Nanobody substitutions against a Pseudomonas DUF2622 domain-containing protein

A tyrosine in a loop marks this site on the target, a DUF2622 domain-containing protein from Pseudomonas, with a helix to one side and strands to the other. The binder is a 113-residue nanobody. All structures here are computed, and every outcome is a prediction from the modelled interface, not a measurement.

Target sequence: MALYLVRVELFNANGDDYTELHDQLEARGLYRKIRADGGGVYDMPSGTYFGESELSTIRLQEWVSGVADPHSHPKAASVFVAQVGDWQSFLHRS

Starting nanobody: QVQLVESGGGLVQPGRSLRLSCAASGYIDKKARMAWYRQAPGKQRELVASIYGDGDANYADSVKGRFTISRDNGKNTVYLQMNSLKPEDTAVYYCNVPFFNYWGQGTQVTVSS

Predicted complex (target, then binder):
């Protein structure tokens, strides 16, 4: 399992599209929330997901694009995936 | 805030079955990966099984073929069906959401003659 940051932008999407995208990513362990070392839970910025996956960076990007692209038109979704080592943030509590 | 409440534990004879339930309440993502851990007296807590929001499951070698994890996302509940119970399965069983480190209080399972 590796830790990933995933950013997705959908084009011409509605609220139902975003809700379905969130559910699909969450079902495979990519959450719009993170847990800080002190135990609090914080909201990621819009369109941003954090979580663990056994997939490589390339495979995860391909999978996320496959999930997101049906919700995005006429452009395919923009998807960015980075494996996370050290991270720092200023976020608001959930 | 999140509460996880386990139920279904008890005293049973070897070879029998039990079904554990874990109900989640409060603010929890309905599709978060969930898990069962167990801790026997004097031993470290160990993973038993985990399940992704889409139903994909993983098991410890010691329980493969005997235990089945499942979930009902509509009820926000995860289950552990424990068949062919053995004395070495005796432990407190905990429900957990690993990524967020939420833990239940545990339910005792005792397997003895």
């Amino acid at each position: 399992m590796a830790l990933y940051l995933v950013r997705v932008e959908l084009f011409n999407a509605n609220g139902d599209d975003y809700t379905e995208l969130h559910d699909q990513l969450e079902a495979r362990g990519l959450y719009r929330k993170i847990r800080a070392d002190g135990g609090g839970v914080y909201d990621m910025p819009s369109g941003t997901y954090f979580g663990e996956s056994e997939l490589s960076t390339i495979r995860l990007q391909e999978w996320v694009s496959g999930v997101a692209d049906p919700h995005s038109h006429p452009k395919a979704a923009s998807v960015f995936v980075a494996q996370v080592g050290d991270w720092q943030s200023f976020l608001h509590r959930s | 805030q999140v509460q996880l409440v386990e139920s279904g534990g008890g005293l049973v004879q070897p070879g029998r079955s039990l079904r554990l339930s874990c109900a989640a309440s409060g603010y929890i993502d309905k599709k978060a990966r969930m898990a069962w851990y167990r801790q026997a007296p004097g031993k470290q807590r160990e993973l038993v099984a985990s399940i992704y929001g889409d139903g994909d499951a993983n098991y410890a070698d010691s329980v493969k073929g005997r235990f089945t994890i499942s979930r009902d996302n509509g009820k926000n509940t995860v289950y552990l069906q424990m068949n062919s119970l053995k004395p070495e399965d005796t432990a407190v069983y905990y429900c957990n959401v690993p990524f967020f480190n939420y833990w239940g209080q545990g339910t005792q399972v005792t397997v003895s003659s």

Numbering runs sequentially along each chain, not by an antibody scheme. The tyrosine is target Y31, which the starting nanobody contacts from CDR1 and CDR3. CDR1 also lies along target D23, E26 and A27, while CDR2 meets target R28. Each step alters the working design, the best so far, and is compared with it. Substitutions always refer to the binder.

K31F, in CDR1, is expected to give a stronger binder. Like the lysine, the phenylalanine packs on target D23, E26 and A27 and keeps a backbone hydrogen bond to E26. A flat ring may cover this helix surface better than a flexible chain does. Elsewhere, binder D29 gains packing on target K33, and binder F99 loses it on target E52. K31F enters the working design.

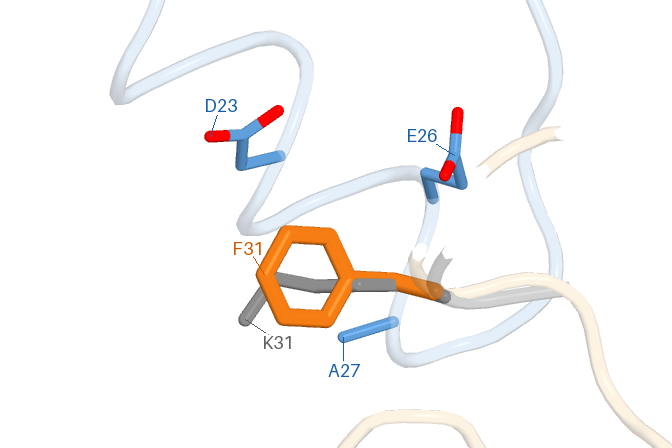
K31F beside target D23, E26 and A27, with the old side chain in gray, the new one in orange and target residues in blue. The close-ups each come from a single predicted structure, whose polar contacts are dashed; the text goes by what most predictions agree on, which may be fewer bonds.

With F100L, in CDR3, the nanobody is expected to be a much weaker binder. The phenylalanine rests on target Y31, K33 and V41, and the leucine variant cannot be placed reliably on the target. With the other loops as they stand, the complex may depend on the ring's reach. F100 stays.

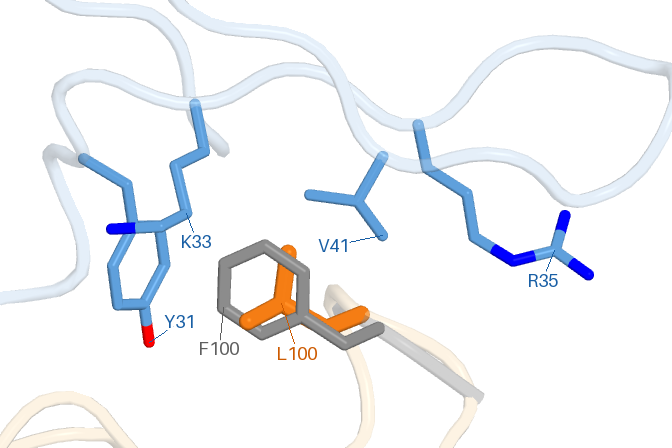
F100L with target Y31, K33, R35 and V41.

F31L+A32V+F100M is expected to make a much weaker binder. It removes the rings lying on the target's helix and on its Y31, K33 and V41, and enlarges the CDR1 alanine that touches target Y31. No dependable complex emerges. The loss cannot be assigned to one substitution, and none is kept.

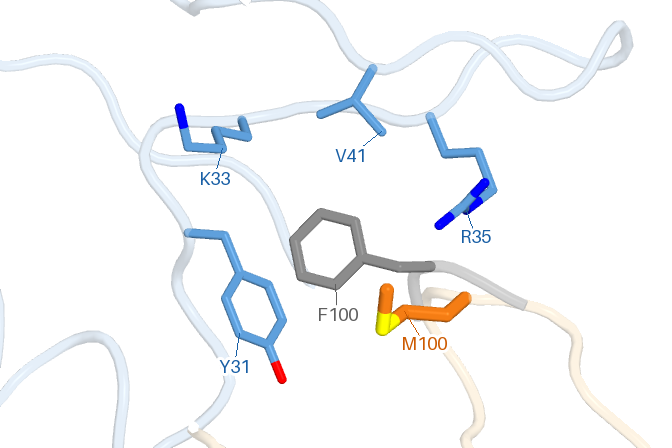
F100M with target Y31, K33, R35 and V41.

F99T, in CDR3, is predicted to leave a far weaker binder. F99 packs on target Y31, F50 and G51, where the glycine's lack of a side chain can let a ring lie close to the strand. Threonine is probably too short and polar to fill that space, and the variant's position is uncertain. F99 remains.

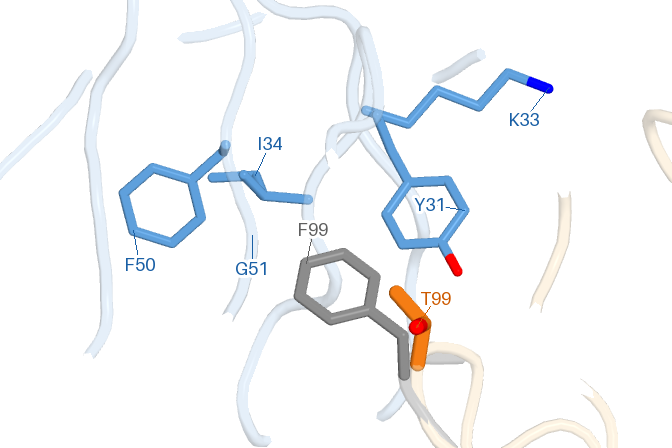
F99T, laid onto the earlier design's pose, near target Y31, F50 and G51.

After D29R, in CDR1, a weaker binder is expected. The aspartate packs on target E26 and K33, sitting near the like charge of the first but forming a salt bridge with the second. Arginine might seem a partner for E26, yet it makes no lasting target contact, perhaps because K33 repels it. The substitution is dropped.

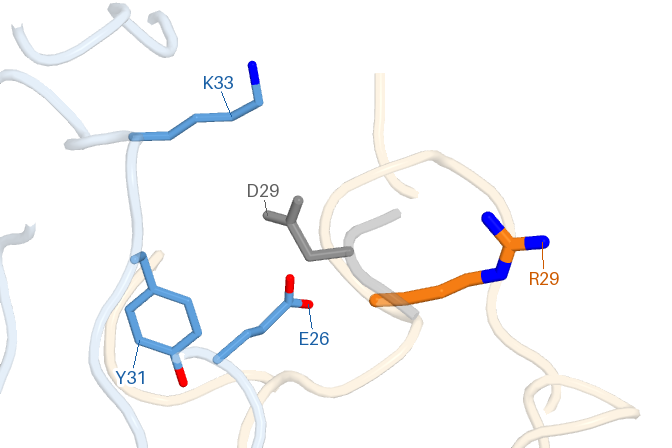
D29R with target E26, Y31 and K33.

Y52F, in CDR2, yields what is expected to be a weaker binder. Both rings pack on target R28, so the contacts do not explain the difference. The tyrosine's hydroxyl may suit this polar edge of the site, and Y52 is retained.

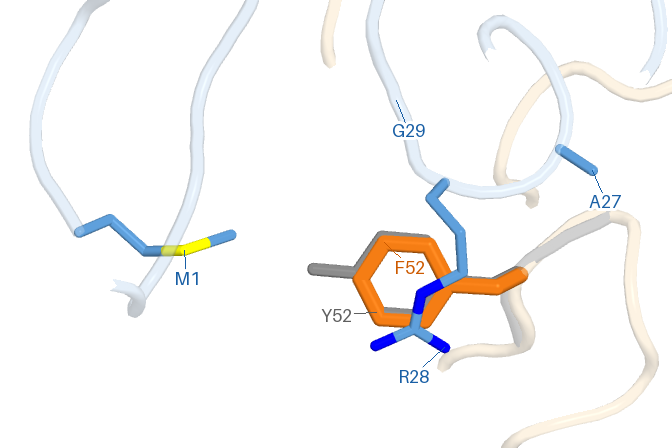
Y52F with target A27, R28 and G29.

The R33N variant, altered in CDR1, is expected to be a weaker binder. Arginine and asparagine both make a backbone hydrogen bond to target Y31, and the arginine's initial salt bridge to target E52 is already absent from the working design. The contacts offer no clear cause, and R33N is set aside.

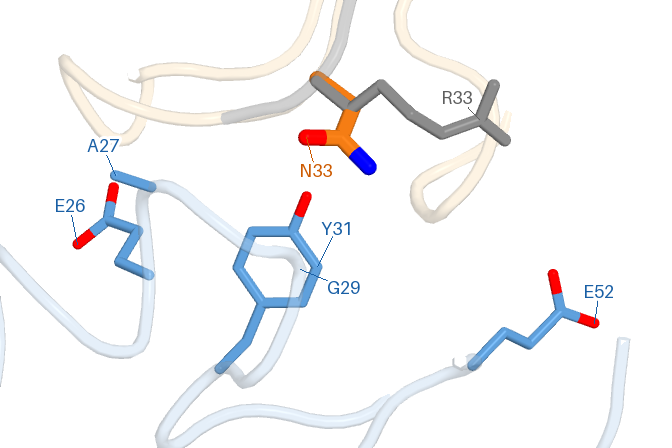
R33N with target A27, G29, Y31 and E52.

For D29G+D54Y+F99Q, the prediction is a much weaker binder. The set removes the salt bridges to target K33 and R28, from CDR1 and CDR2 respectively, and puts a polar amide in place of the ring on target Y31, F50 and G51. No reliable arrangement is found. Losing F99 could be enough, given F99T, but the effects are not separable. All three are discarded.

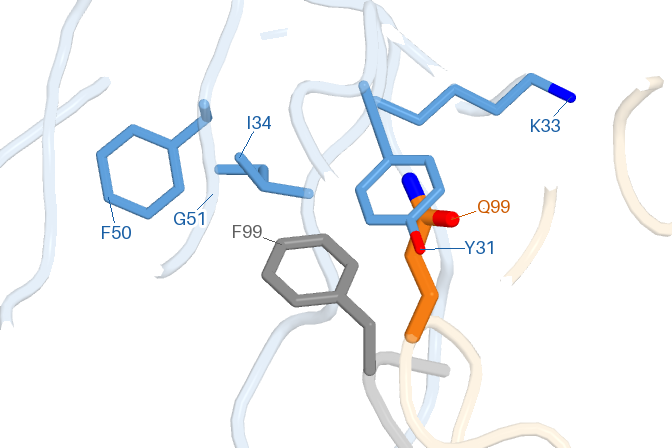
F99Q, laid onto the earlier design's pose, near target Y31, F50 and G51.

Y27D+D29F+F100L is expected to produce a stronger binder. In CDR1, position 27 gives up its hydrogen bond to target K33 and has no stable contact left. F29 packs on target E26 and K33, trading the salt bridge for a ring and removing a negative charge beside E26. L100 keeps packing on target Y31 but not K33 or V41. Binder F99 adds target L3 and E52, and binder Y52 gains a hydrogen bond to target E54.

All three are carried forward, and none can take the credit alone. Since F100L by itself was predicted to be very damaging, its effect evidently depends on CDR1, where the new ring may compensate for the one lost.

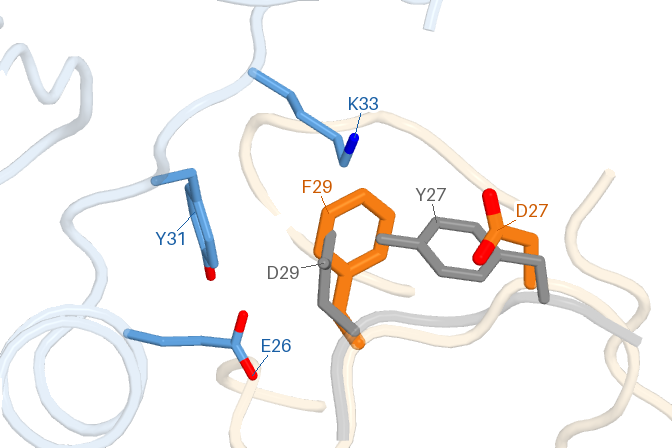
D29F and Y27D with target E26, Y31 and K33.

With V97L, in CDR3, the design is expected to be a weaker binder. Neither side chain holds a contact with the target, yet binder F99 loses target L3 and E52, and binder L100 loses its packing on target Y31. The larger residue probably shifts the loop from behind. V97 stays.

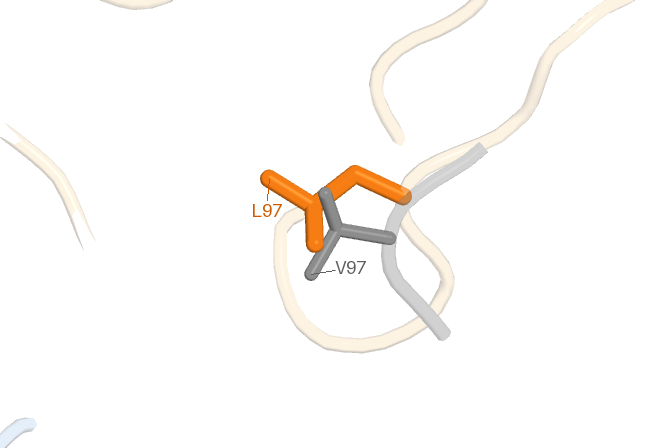
V97L, with no target residue close enough to be drawn.

A far weaker binder is expected from F29N. The ring packs on target E26 and K33, presumably against their methylene groups, and a small polar amide offers little equivalent surface. The variant has no well-defined placement. F29 is kept, and this single change suggests that the working design relies on it.

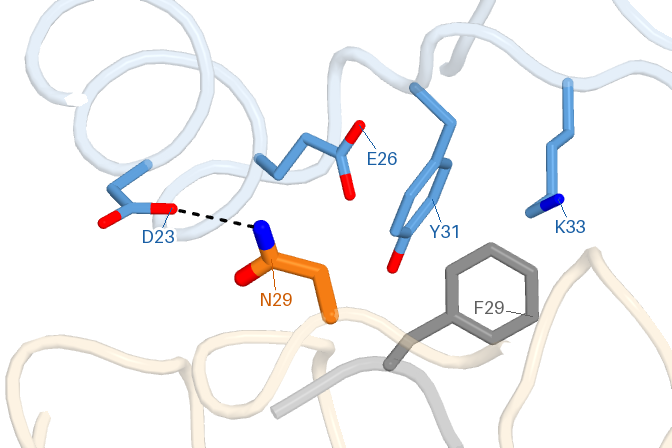
F29N with target E26, Y31 and K33.

F29T+R33D+Y102W is predicted to be a much weaker binder. It removes the same ring from target E26 and K33, reverses the charge of the residue whose backbone bonds to target Y31, and enlarges a CDR3 residue that only grazes target V41. The modelled complex is unreliable. Losing F29 may suffice, so little is learned about the other two, and none is adopted.

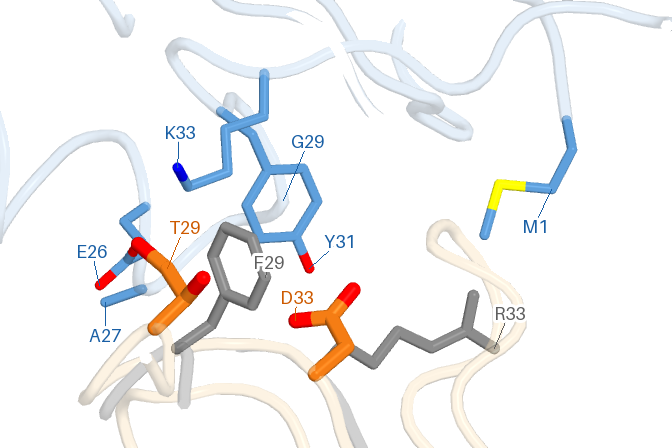
F29T and R33D with target E26, G29, Y31 and K33.

F31P is expected to leave a much weaker binder. Proline takes away the aromatic surface on target D23, E26 and A27 and constrains a backbone that hydrogen bonds to E26. Either could explain why the variant finds no convincing position. F31 remains.

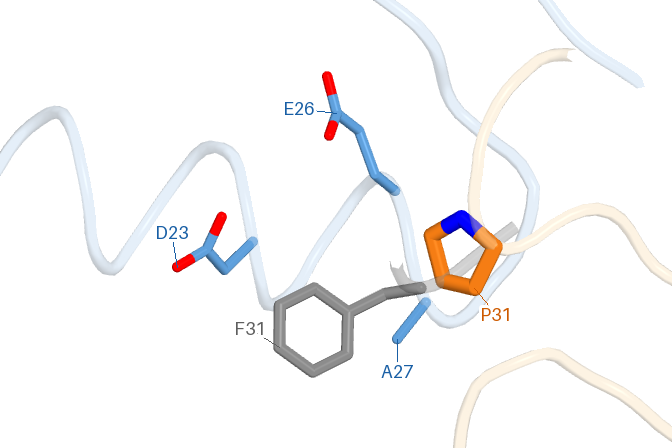
F31P with target D23, E26 and A27.

With F99I, the expectation is a far weaker binder. The ring now spans target L3, Y31, F50, G51 and E52, whereas the isoleucine variant cannot be located with confidence. Isoleucine is nonpolar but branched and shorter, so hydrophobicity alone seems insufficient here. F99 is retained.

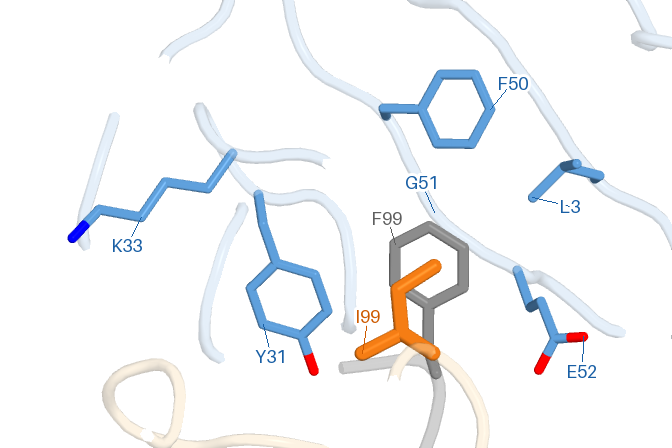
F99I with target L3, Y31, F50, G51 and E52.

F31Y is expected to be about as strong a binder as the working design. Tyrosine reproduces the packing on target D23, E26 and A27 and the backbone hydrogen bond to E26. The ring appears to do the work, with the hydroxyl merely tolerated. The working design keeps F31.

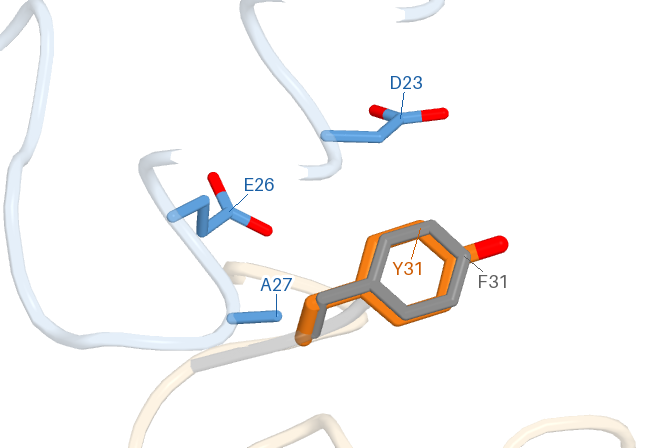
F31Y with target D23, E26 and A27.

R33P is expected to make a much stronger binder. The backbone hydrogen bond to target Y31 gives way to packing on target A27, R28 and G29, at the end of the helix. Binder F29 also reaches target Y31, while binder Y52 loses its hydrogen bond to target E54. Proline probably fits this turn and steadies CDR1. Simply removing arginine is unlikely to be the reason, given R33N. R33P joins the working design.

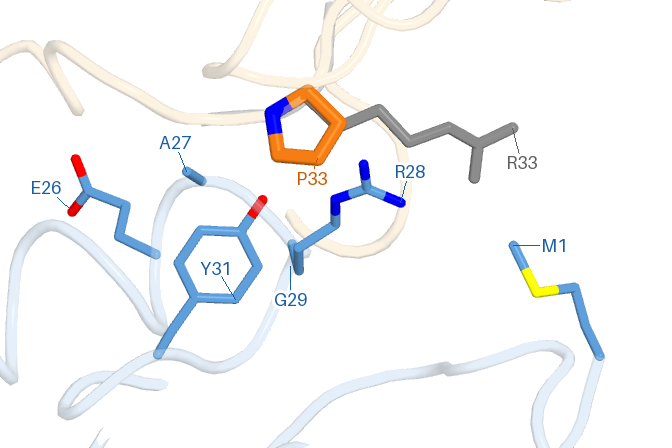
R33P with target A27, R28, G29 and Y31.

The F31I variant is expected to be a much weaker binder. Isoleucine still packs on target D23, E26 and A27 and keeps the backbone hydrogen bond, so the contacts alone do not account for the loss. Taken with the other variants here, it suggests that a flat ring fits the helix better than a branched chain. F31 stays.

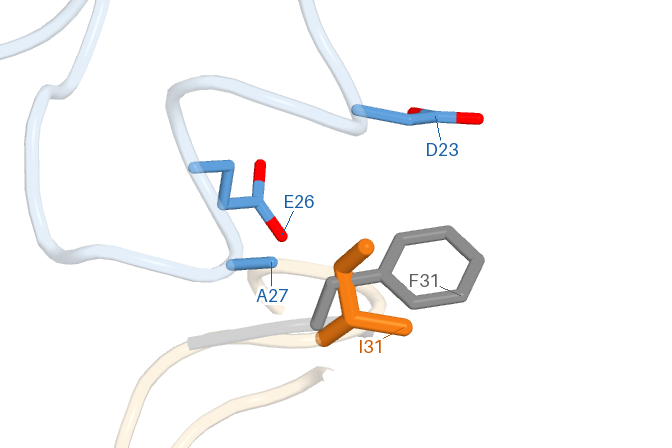
F31I with target D23, E26 and A27.

From D54T+F99M+L100Y, a far weaker binder is predicted. It removes a salt bridge to target R28, swaps the ring on the target's strands for a flexible chain, and enlarges the leucine that packs on target Y31 and makes a backbone hydrogen bond to target R35. No trustworthy complex results. The loss of F99 is a plausible but unisolated cause, and the set is dropped.

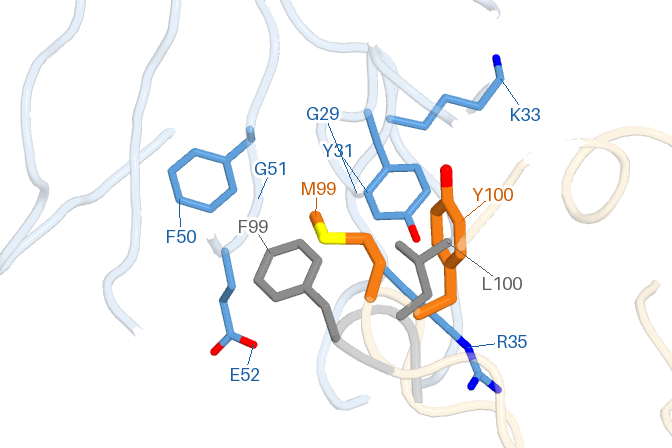
F99M and L100Y, laid onto the earlier design's pose, near target Y31, R35, F50 and G51.

The best design overall carries Y27D+D29F+K31F+R33P+F100L. Its interface is modelled with confidence, and it is expected to be a much stronger binder than the starting nanobody.

Final nanobody: QVQLVESGGGLVQPGRSLRLSCAASGDIFKFAPMAWYRQAPGKQRELVASIYGDGDANYADSVKGRFTISRDNGKNTVYLQMNSLKPEDTAVYYCNVPFLNYWGQGTQVTVSS

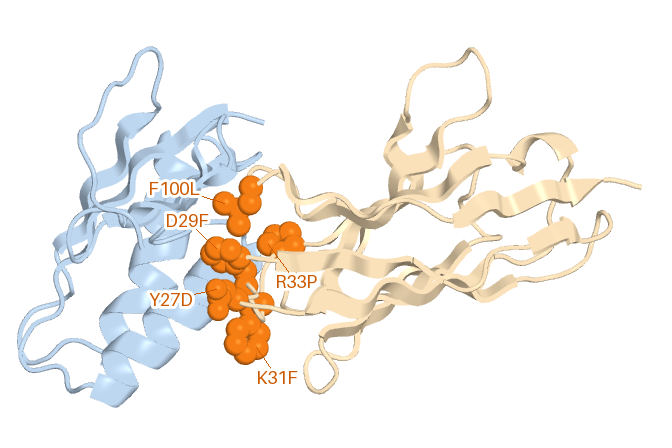
The final complex, with the target in pale blue, the binder in pale orange and side chains that differ from the start as orange spheres.

The predictions favor nonpolar packing around target Y31 and along the neighboring helix, despite the many charges there. They favor phenylalanine at binder 99 over target L3, Y31, F50, G51 and E52, and at binder 29 against target E26, Y31 and K33. Binder 31 does best with phenylalanine or tyrosine on the helix, and binder 33 with proline against target A27, R28 and G29.

In CDR2, tyrosine is preferred to phenylalanine at binder 52. Binder D54 and D56 form salt bridges with target R28, though neither was tested alone. In CDR3, binder L100, N101 and Y102 meet target R35, with leucine at 100 supported only alongside Y27D+D29F. The predictions argue against giving up the rings at binder 29, 31 or 99 for small, polar or branched side chains, and against enlarging binder V97, which seems to shape the interface without being part of it.